# A minibinder on a helix and loop of a peptidase A2 domain

The binder covered a patch made of a short helix and a nearby loop on a Peptidase A2 domain-containing protein from unclassified Candidatus Rokubacteria. All structures and effects on binding here were computed, so they are plausible estimates rather than measurements.

Target sequence: MSTFTVAATLIHPEHRERSLGLDLLVDTGATYTLLPAEVVARLELPTLEERLAELASGERVVYRVGEVRVRLGDRERTTVFFAGPPGSRALLGAVTLEEFGLAADPVHQRLFPVPALLV

Starting binder, 94 residues: SNNPVADLRELYAFLRRQADVLDIGPELLELNIEYLIQIVREILRRNPRDRAARRALREAEEALREFRRANGNVDIERMVRRLVRIAREVLRAQ

Co-folded model of the target and the binder:
Amino acid sequence: MSTFTVAATLIHPEHRERSLGLDLLVDTGATYTLLPAEVVARLELPTLEERLAELASGERVVYRVGEVRVRLGDRERTTVFFAGPPGSRALLGAVTLEEFGLAADPVHQRLFPVPALLV
Amino acid sequence: SNNPVADLRELYAFLRRQADVLDIGPELLELNIEYLIQIVREILRRNPRDRAARRALREAEEALREFRRANGNVDIERMVRRLVRIAREVLRAQ
Repeated sequence: MSTFTVAATLIHPEHRERSLGLDLLVDTGATYTLLPAEVVARLELPTLEERLAELASGERVVYRVGEVRVRLGDRERTTVFFAGPPGSRALLGAVTLEEFGLAADPVHQRLFPVPALLV
Repeated sequence: SNNPVADLRELYAFLRRQADVLDIGPELLELNIEYLIQIVREILRRNPRDRAARRALREAEEALREFRRANGNVDIERMVRRLVRIAREVLRAQ
């Protein structure tokens, strides 16, 4: 249920000079942040593992999975991403939002801080 | 990826769809020219005698230089079709 984009800076976790500004689609229906192959390649993000995923269609696909540092405004944090095919939509997923302590406000088209739920 | 030819097939498929729909802006186009170059370089590194890959690398690097000289103000459709041709020529030689 995506409704808006946010500006982010993507940064290589070990080589901070490798960075790229990119709009991410806030998609609370997506568990993980997804970056298209051309973005992963530009930043030279390494593959840490591969995971089998099941798409809404029922199709099973192996995704390359890595870590990327994401800056949203004055907040910056390393998060897990799945590498999508070329041209796929860059998505800001629910896990990343939770890691930042943020929730989506689609009415005002912004992210806002929320307290962590511990238990 | 460990399989640059498979990566090229995937990029080729995306570029072909873009040739029909043309829903790609200059920022995404630049990233895809760069990605094409990286894939072709890896193909050539693994097989230095691949003449199609060598020619494609020169052509893709020229496309990127043209794109950057124009500050992205290029004929998007023409550039996409150029990239499709470059990728196709490498794939046909595989």

In the starting model, E10, L11 and F14 on binder helix 1 lay against target loop residue P86, and F14 also reached G87. Binder D7 formed a salt bridge with target R64. On binder helix 2, L28, L31, N32 and Y35 met target E38, with Y35 also covering A37 and A41. Binder L31 and E34 rested on target R42, E34 through a salt bridge, and binder Q38 hydrogen-bonded to the backbone of target A41.

Each step made its swaps on the running best, initially this design, and was compared with it.

## Helix 1 and its neighbours at the target loop

Step 1 swapped binder F to M at position 14, L to T at position 28 and N to K at position 32. The predicted interaction kept about the strength of the running best. Flexible M14 covered target P86 and G87 as the phenyl ring had, and K32 added a salt bridge to target E38. However, T28 no longer reached E38, and binder D7 lost its bridge to target R64. Gains and losses may have cancelled, and the swaps were not kept.

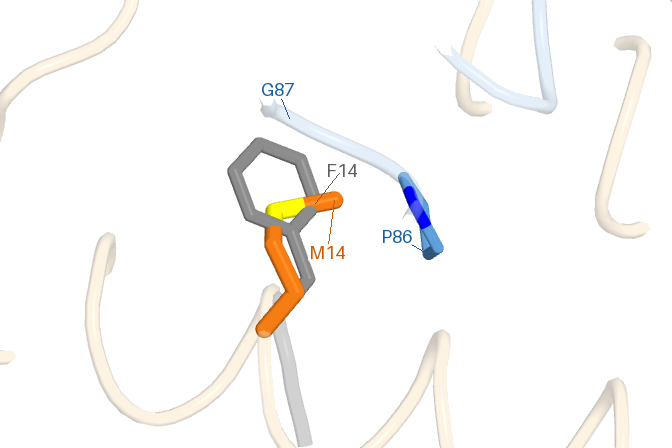
F to M at binder position 14 beside target P86 and G87, with the old side chain gray, the new one orange and target residues blue. In every panel, a dashed line is a polar contact in that particular model; the text counts only contacts that most of the models share.

Step 2 swapped F to L at position 14 and E to Y at position 34. With these in place, predicted binding fell sharply. The variant could not be placed reliably on the target, so its contacts were unknown. Tyrosine removed the negative charge that had paired with target R42, and leucine changed the shape facing P86 and G87. Either could have mattered, and both were dropped.

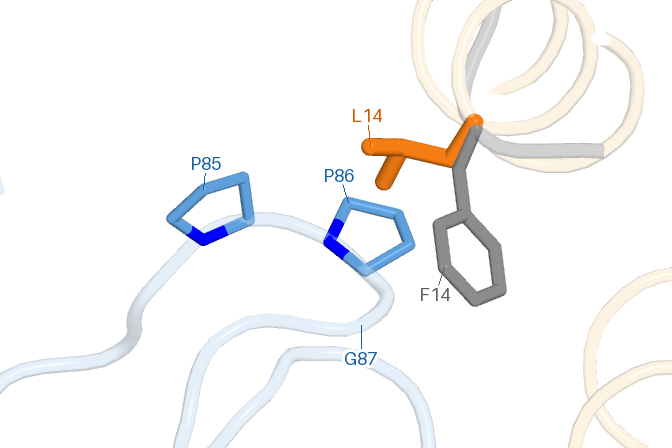
F to L at binder position 14 near target P85, P86 and G87, overlaid on the earlier pose.

Step 3 swapped L to Y at position 11, F to W at position 14 and L to Y at position 28. The computed consequence was greatly weakened binding, again without a trustworthy pose. Larger rings had replaced side chains that met target P86, G87 and E38. Crowding was a possible cause, though no single swap could be blamed. The starting design remained the running best.

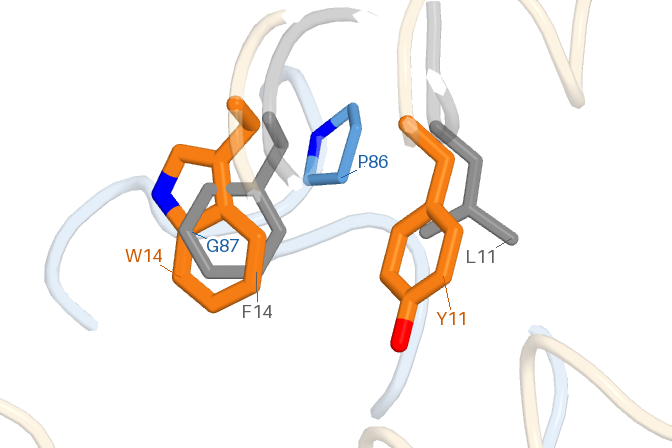
F to W at binder position 14 and L to Y at position 11, with target P86 and G87.

Step 4 swapped F to A at position 14, N to S at position 32 and A to R at position 70. Following these swaps, the binder was predicted to bind more strongly. A14 still touched target P86 but gave up G87, S32 only grazed target E38, and position 70 on helix 3 stayed out of contact. Binder L28 and L31 left E38, and the D7 bridge to target R64 disappeared.

Those losses did not explain the gain. Binder Y35 now also reached target P86 and binder L31 reached target L20, so the helices may have settled differently, although binder Q38 now only brushed target A41. All three swaps were carried forward as the new running best.

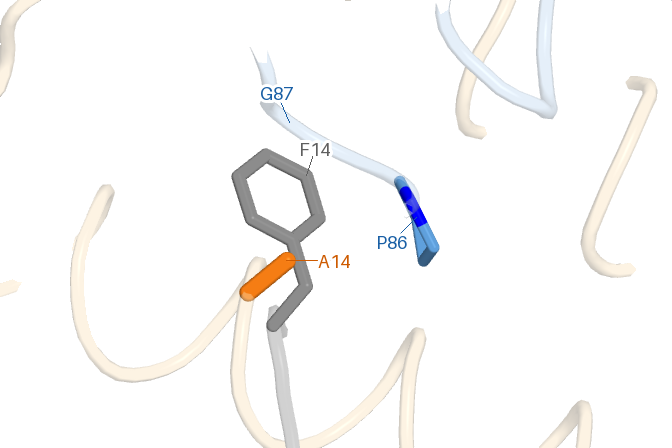
F to A at binder position 14, with target P86 and G87.

## Helix 2 and the target helix

Step 5 swapped E to S at position 10, S to W at position 32 and Y to V at position 35. The variant showed a large loss of predicted affinity, and its placement was uncertain. Binder Y35 had spanned target A37, E38, A41 and P86, linking helix to loop, and a short, branched valine probably could not cover that distance. Bulk at position 32 or a shorter side chain at 10 might also have hurt. Nothing was kept.

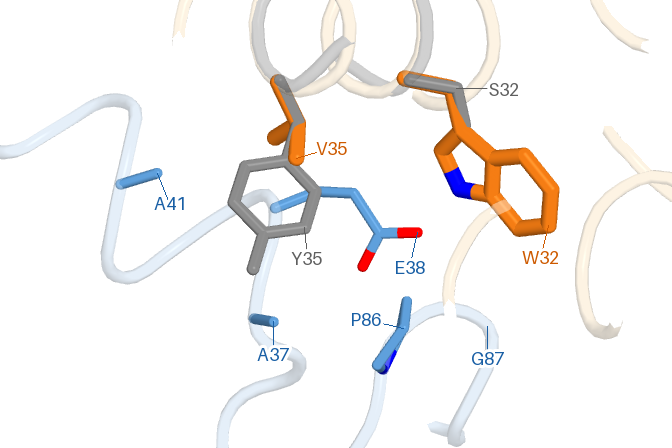
Y to V at binder position 35 and S to W at position 32, overlaid on the earlier pose with target A37, E38, A41, P86 and G87.

Step 6 swapped E to G at position 10, L to S at position 31 and Q to E at position 38. The modelled interaction lost much of its strength against the running best, and no dependable arrangement emerged. Binder L31 had offered a nonpolar surface to target L20 and R42, which small, polar serine could hardly replace. Glycine also removed the side chain facing target P86 and tends to loosen helices. The set was discarded.

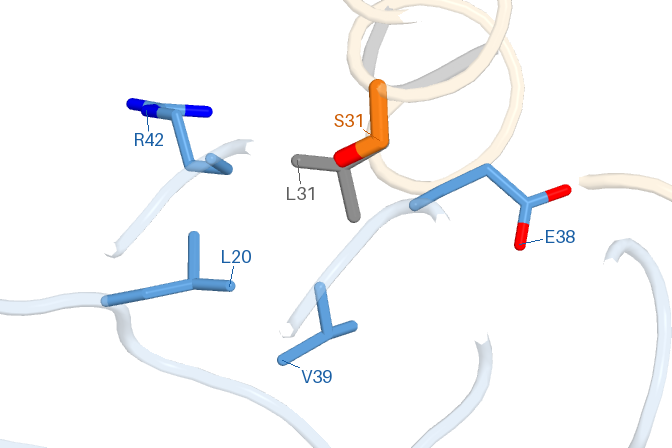
L to S at binder position 31, overlaid on the earlier pose with target L20, E38, V39 and R42.

Step 7 swapped S to L at position 1, A to L at position 14 and E to P at position 34. With these in place, expected binding dropped steeply, leaving the pose unresolved. Proline removed the charge facing target R42 and, lacking a backbone NH, may have distorted helix 2. Position 1 had been outside the interface. Leucine at 14, facing target P86, had again arrived with a swap at 34, so its own effect remained unknown. None was retained.

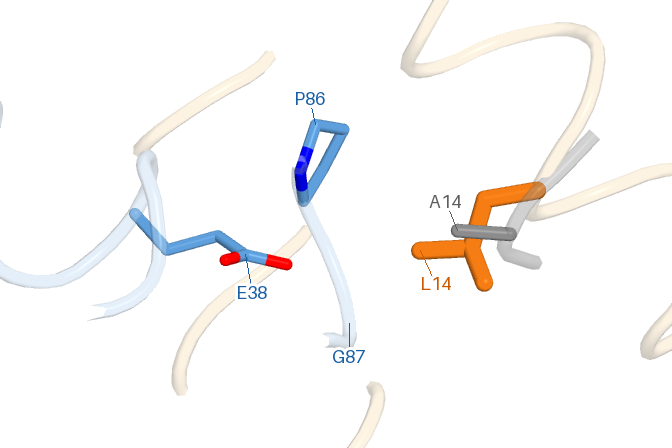
A to L at binder position 14, with target E38, P86 and G87.

Step 8 swapped E to Q at position 10, Y to D at position 35 and Q to A at position 38. The predicted consequence was much weaker binding, with no reliable docking. Aspartate replaced a broad ring with a short acid at a site that had faced two target alanines, a proline and the acidic E38. Lost coverage and charge repulsion were plausible causes, though the other swaps could have contributed. The running best stood.

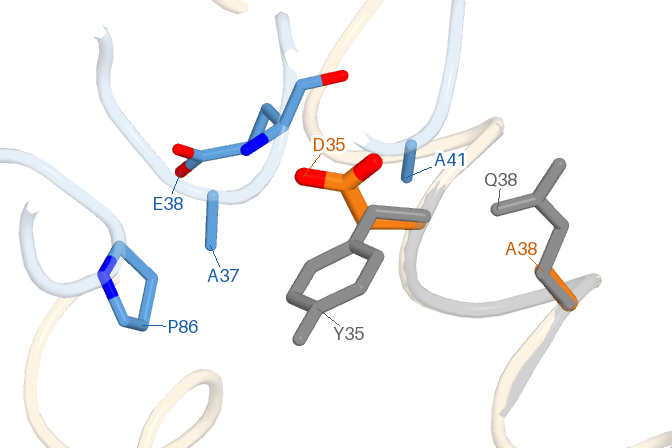
Y to D at binder position 35 and Q to A at position 38, overlaid on the earlier pose with target A37, E38, A41 and P86.

Step 9 swapped L to V at position 11, Y to H at position 35 and Q to V at position 38. Following these swaps, the binder was expected to bind far more weakly. H35 still covered target A37, E38 and A41, but the smaller ring missed P86. Binder V11 only skimmed that proline, and V38 lost the faint contact with target A41. A thinner hold on both loop and helix probably contributed, and the swaps were set aside.

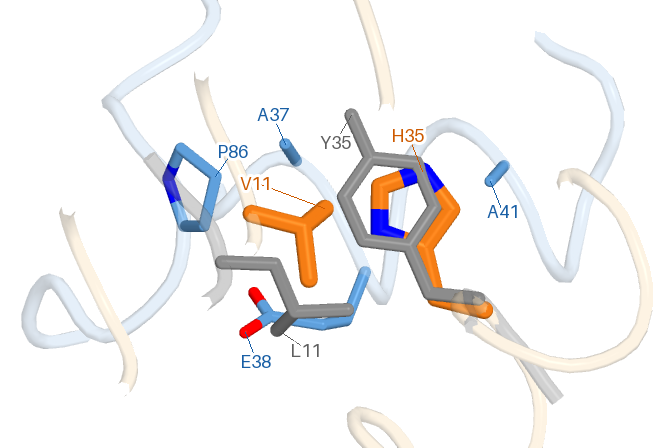
Y to H at binder position 35 and L to V at position 11, with target A37, E38, A41 and P86.

Step 10 swapped E to W at position 34 and Y to V at position 35. This pair gave a large loss of computed affinity and no credible pose. It removed both the charge that paired with target R42 and the ring that linked the target helix to P86. Extra bulk at 34 apparently could not make up for that, and neither swap was kept.

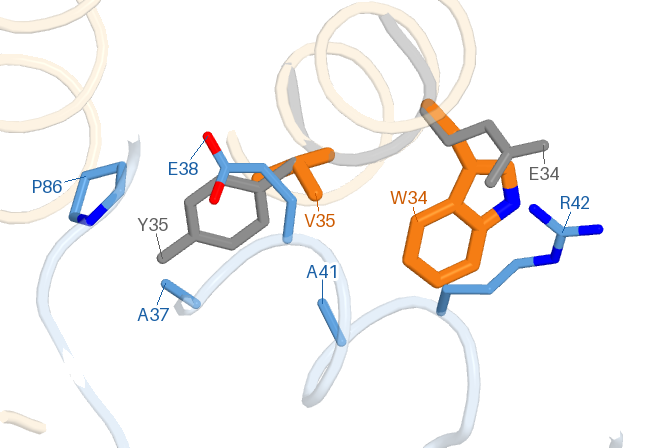
Y to V at binder position 35 and E to W at position 34, overlaid on the earlier pose with target A37, E38, A41, R42 and P86.

Step 11 swapped L to Q at position 31 and Y to K at position 35. The predicted interaction was far weaker than that of the running best, and its geometry was uncertain. Lysine could in principle have paired with target E38, but it lacked tyrosine's flat face, while glutamine brought a polar group to the site by target L20. The result suggested that this patch needed nonpolar coverage more than a complementary charge. Both swaps were dropped.

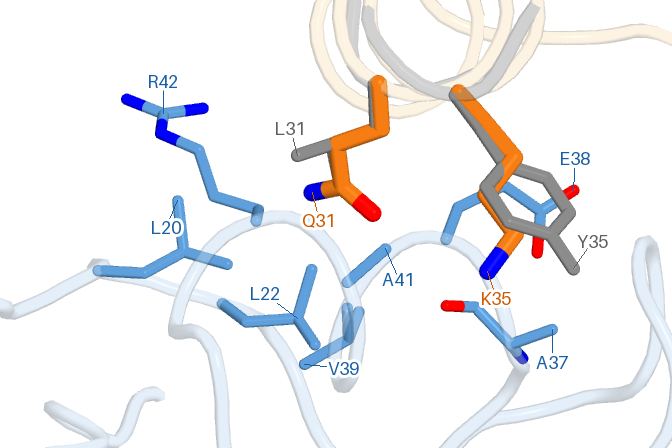
Y to K at binder position 35 and L to Q at position 31, overlaid on the earlier pose with target L20, L22, A37, E38, V39, A41 and R42.

## The P86 loop and the interface margins

Step 12 swapped L to Y at position 11 and A to F at position 14. With these in place, modelled binding fell a long way. F14 regained the contact with target G87 and kept P86, whereas Y11 made only glancing contact with P86. Phenylalanine had been accommodated in the starting design, and tyrosine at 11 had also featured in step 3. That cast suspicion on Y11, or on two rings side by side, and the pair was rejected.

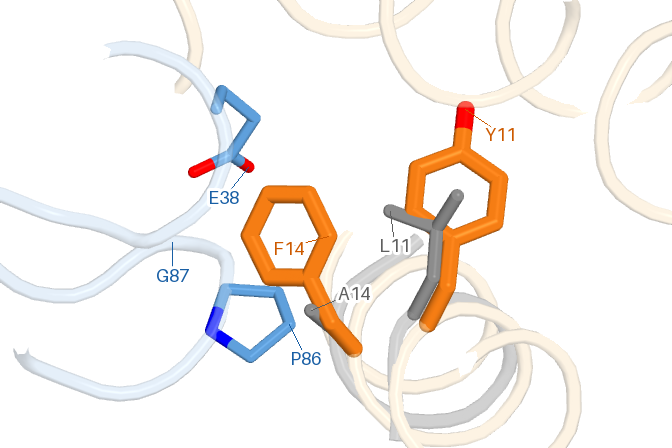
A to F at binder position 14 and L to Y at position 11, with target E38, P86 and G87.

Step 13 swapped Y to E at position 12 and I to V at position 76. The expected consequence was roughly preserved binding. Neither position, on helices 1 and 4 respectively, held a lasting contact with the target before or after, which fitted the lack of change. The running best stayed as it was.

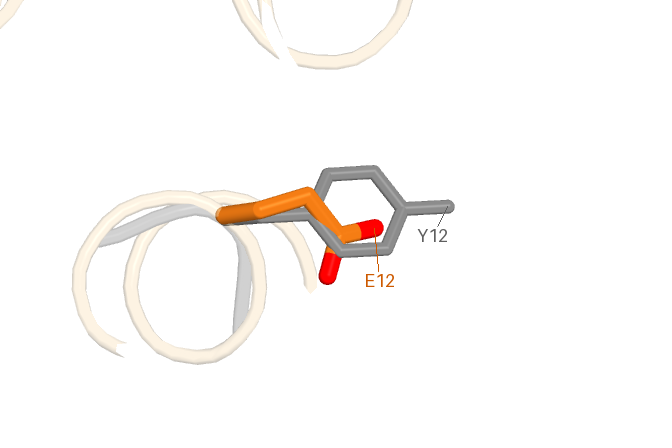
Y to E at binder position 12, with no target residue close enough to be drawn.

Step 14 swapped E to M at position 10 and L to A at position 11. Following these swaps, the binder was predicted to bind about as strongly as before. M10 kept the contact with target P86 and extended to P85, while A11 scarcely reached P86. Methionine's nonpolar chain suits proline rings and may have offset the smaller neighbour. Neither E10 nor L11 seemed indispensable, but the swaps were not carried forward.

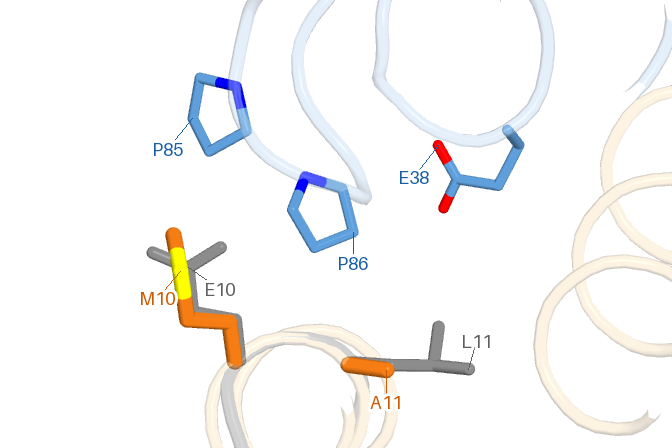
E to M at binder position 10 and L to A at position 11, with target E38, P85 and P86.

Step 15 swapped L to S at position 28 and A to G at position 56. The variant showed a gain in predicted affinity. Binder L28 had only brushed target L22, and S28 let that contact go. Position 56 on helix 3 made no steady contact in either form. Elsewhere, binder L31 recovered its contact with target E38, and binder Q38 again hydrogen-bonded to the backbone of target A41. Helix 2 may have seated more closely, though neither swap could be credited alone. Both entered the new running best.

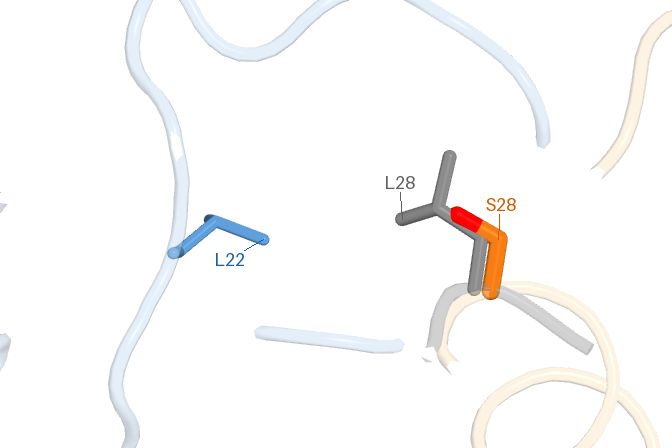
L to S at binder position 28, with target L22.

Step 16 swapped A to Y at position 14 and A to G at position 93. The computed interaction roughly matched the strength of the running best. Y14 covered target P86 and G87, and binder D7 regained its bridge to target R64. In exchange, binder L31 lost target L20 and binder Y35 lost P86, while position 93 on helix 4 remained out of contact. A large ring could thus fit at 14, but seemed to trade some contacts for others. The swaps were not adopted.

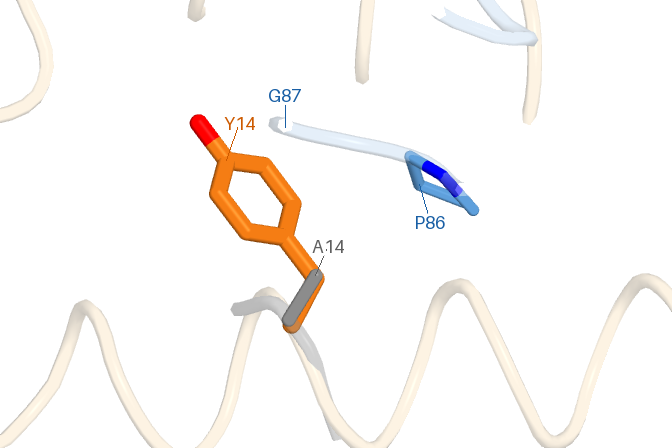
A to Y at binder position 14, with target P86 and G87.

## Around target A41 and R42

Step 17 swapped E to D at position 30, E to W at position 34 and Q to E at position 38. With these in place, predicted binding fell. W34 lay against target A41 and R42 but could not form the salt bridge. Binder E38, lacking glutamine's hydrogen-bond donor, lost its hold on target A41, and position 30 stayed clear of the target.

Binder R68 also came close to target R42, a like charge. Binder L31 gained target V39 but lost L20, and binder A14 left target P86. The new nonpolar contacts apparently did not repay these costs, and the swaps were dropped.

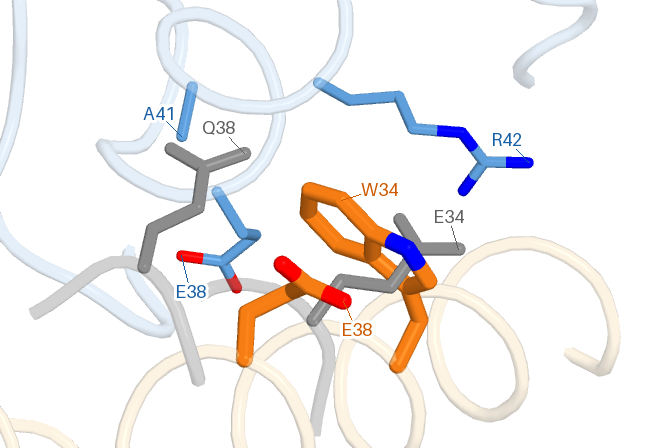
E to W at binder position 34 and Q to E at position 38, with target E38, A41 and R42.

Step 18 swapped E to I at position 30 and Y to R at position 35. The modelled consequence was severely weakened binding, with no well-defined pose. Position 30 had made no lasting target contact, so the loss of the tyrosine across target A37, E38, A41 and P86 was the likelier cause. Like lysine, arginine brought no evident rescue despite the nearby acid. Neither swap was kept.

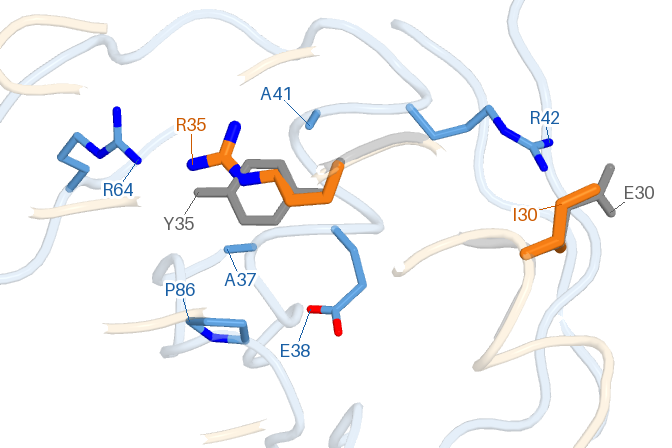
Y to R at binder position 35 and E to I at position 30, overlaid on the earlier pose with target A37, E38, A41, R42, R64 and P86.

## The resulting complex

The best design overall came from step 15. It carried F to A at position 14, L to S at position 28, N to S at position 32, A to G at position 56 and A to R at position 70. Its predicted binding was far better than that of the start, and its interface was modelled with confidence.

Final binder: SNNPVADLRELYAALRRQADVLDIGPESLELSIEYLIQIVREILRRNPRDRAARRGLREAEEALREFRRRNGNVDIERMVRRLVRIAREVLRAQ

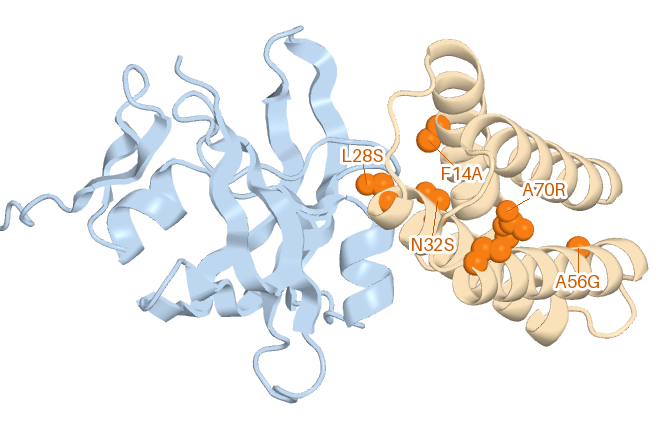
The whole final complex, with the target pale blue, the binder pale orange and side chains that differ from the start as orange spheres.

## What this target wants from a binder

The predictions favored a broad aromatic side chain at binder position 35, with tyrosine spanning target A37, E38, A41 and P86. Every variant with V, D, H, K or R there fared far worse, although each carried other swaps too. With the same caveat, they favored leucine at 31 against target L20, E38 and R42, glutamate at 34 to pair with R42, and glutamine at 38 to hydrogen-bond with the A41 backbone.

On the loop side, the predictions favored contact with target P86 from binder positions 10, 11 and 14, but allowed more variety. Methionine at 10 with alanine at 11 was tolerated, and alanine at 14 sufficed, though larger residues could fit. Serine at 28 and 32 accompanied the gains, and the bridge from binder D7 to target R64 appeared dispensable.

The models argued against replacing Y35, making position 31 polar, removing the acid at 34 or the amide at 38, and putting tyrosine at 11 beside an aromatic residue at 14.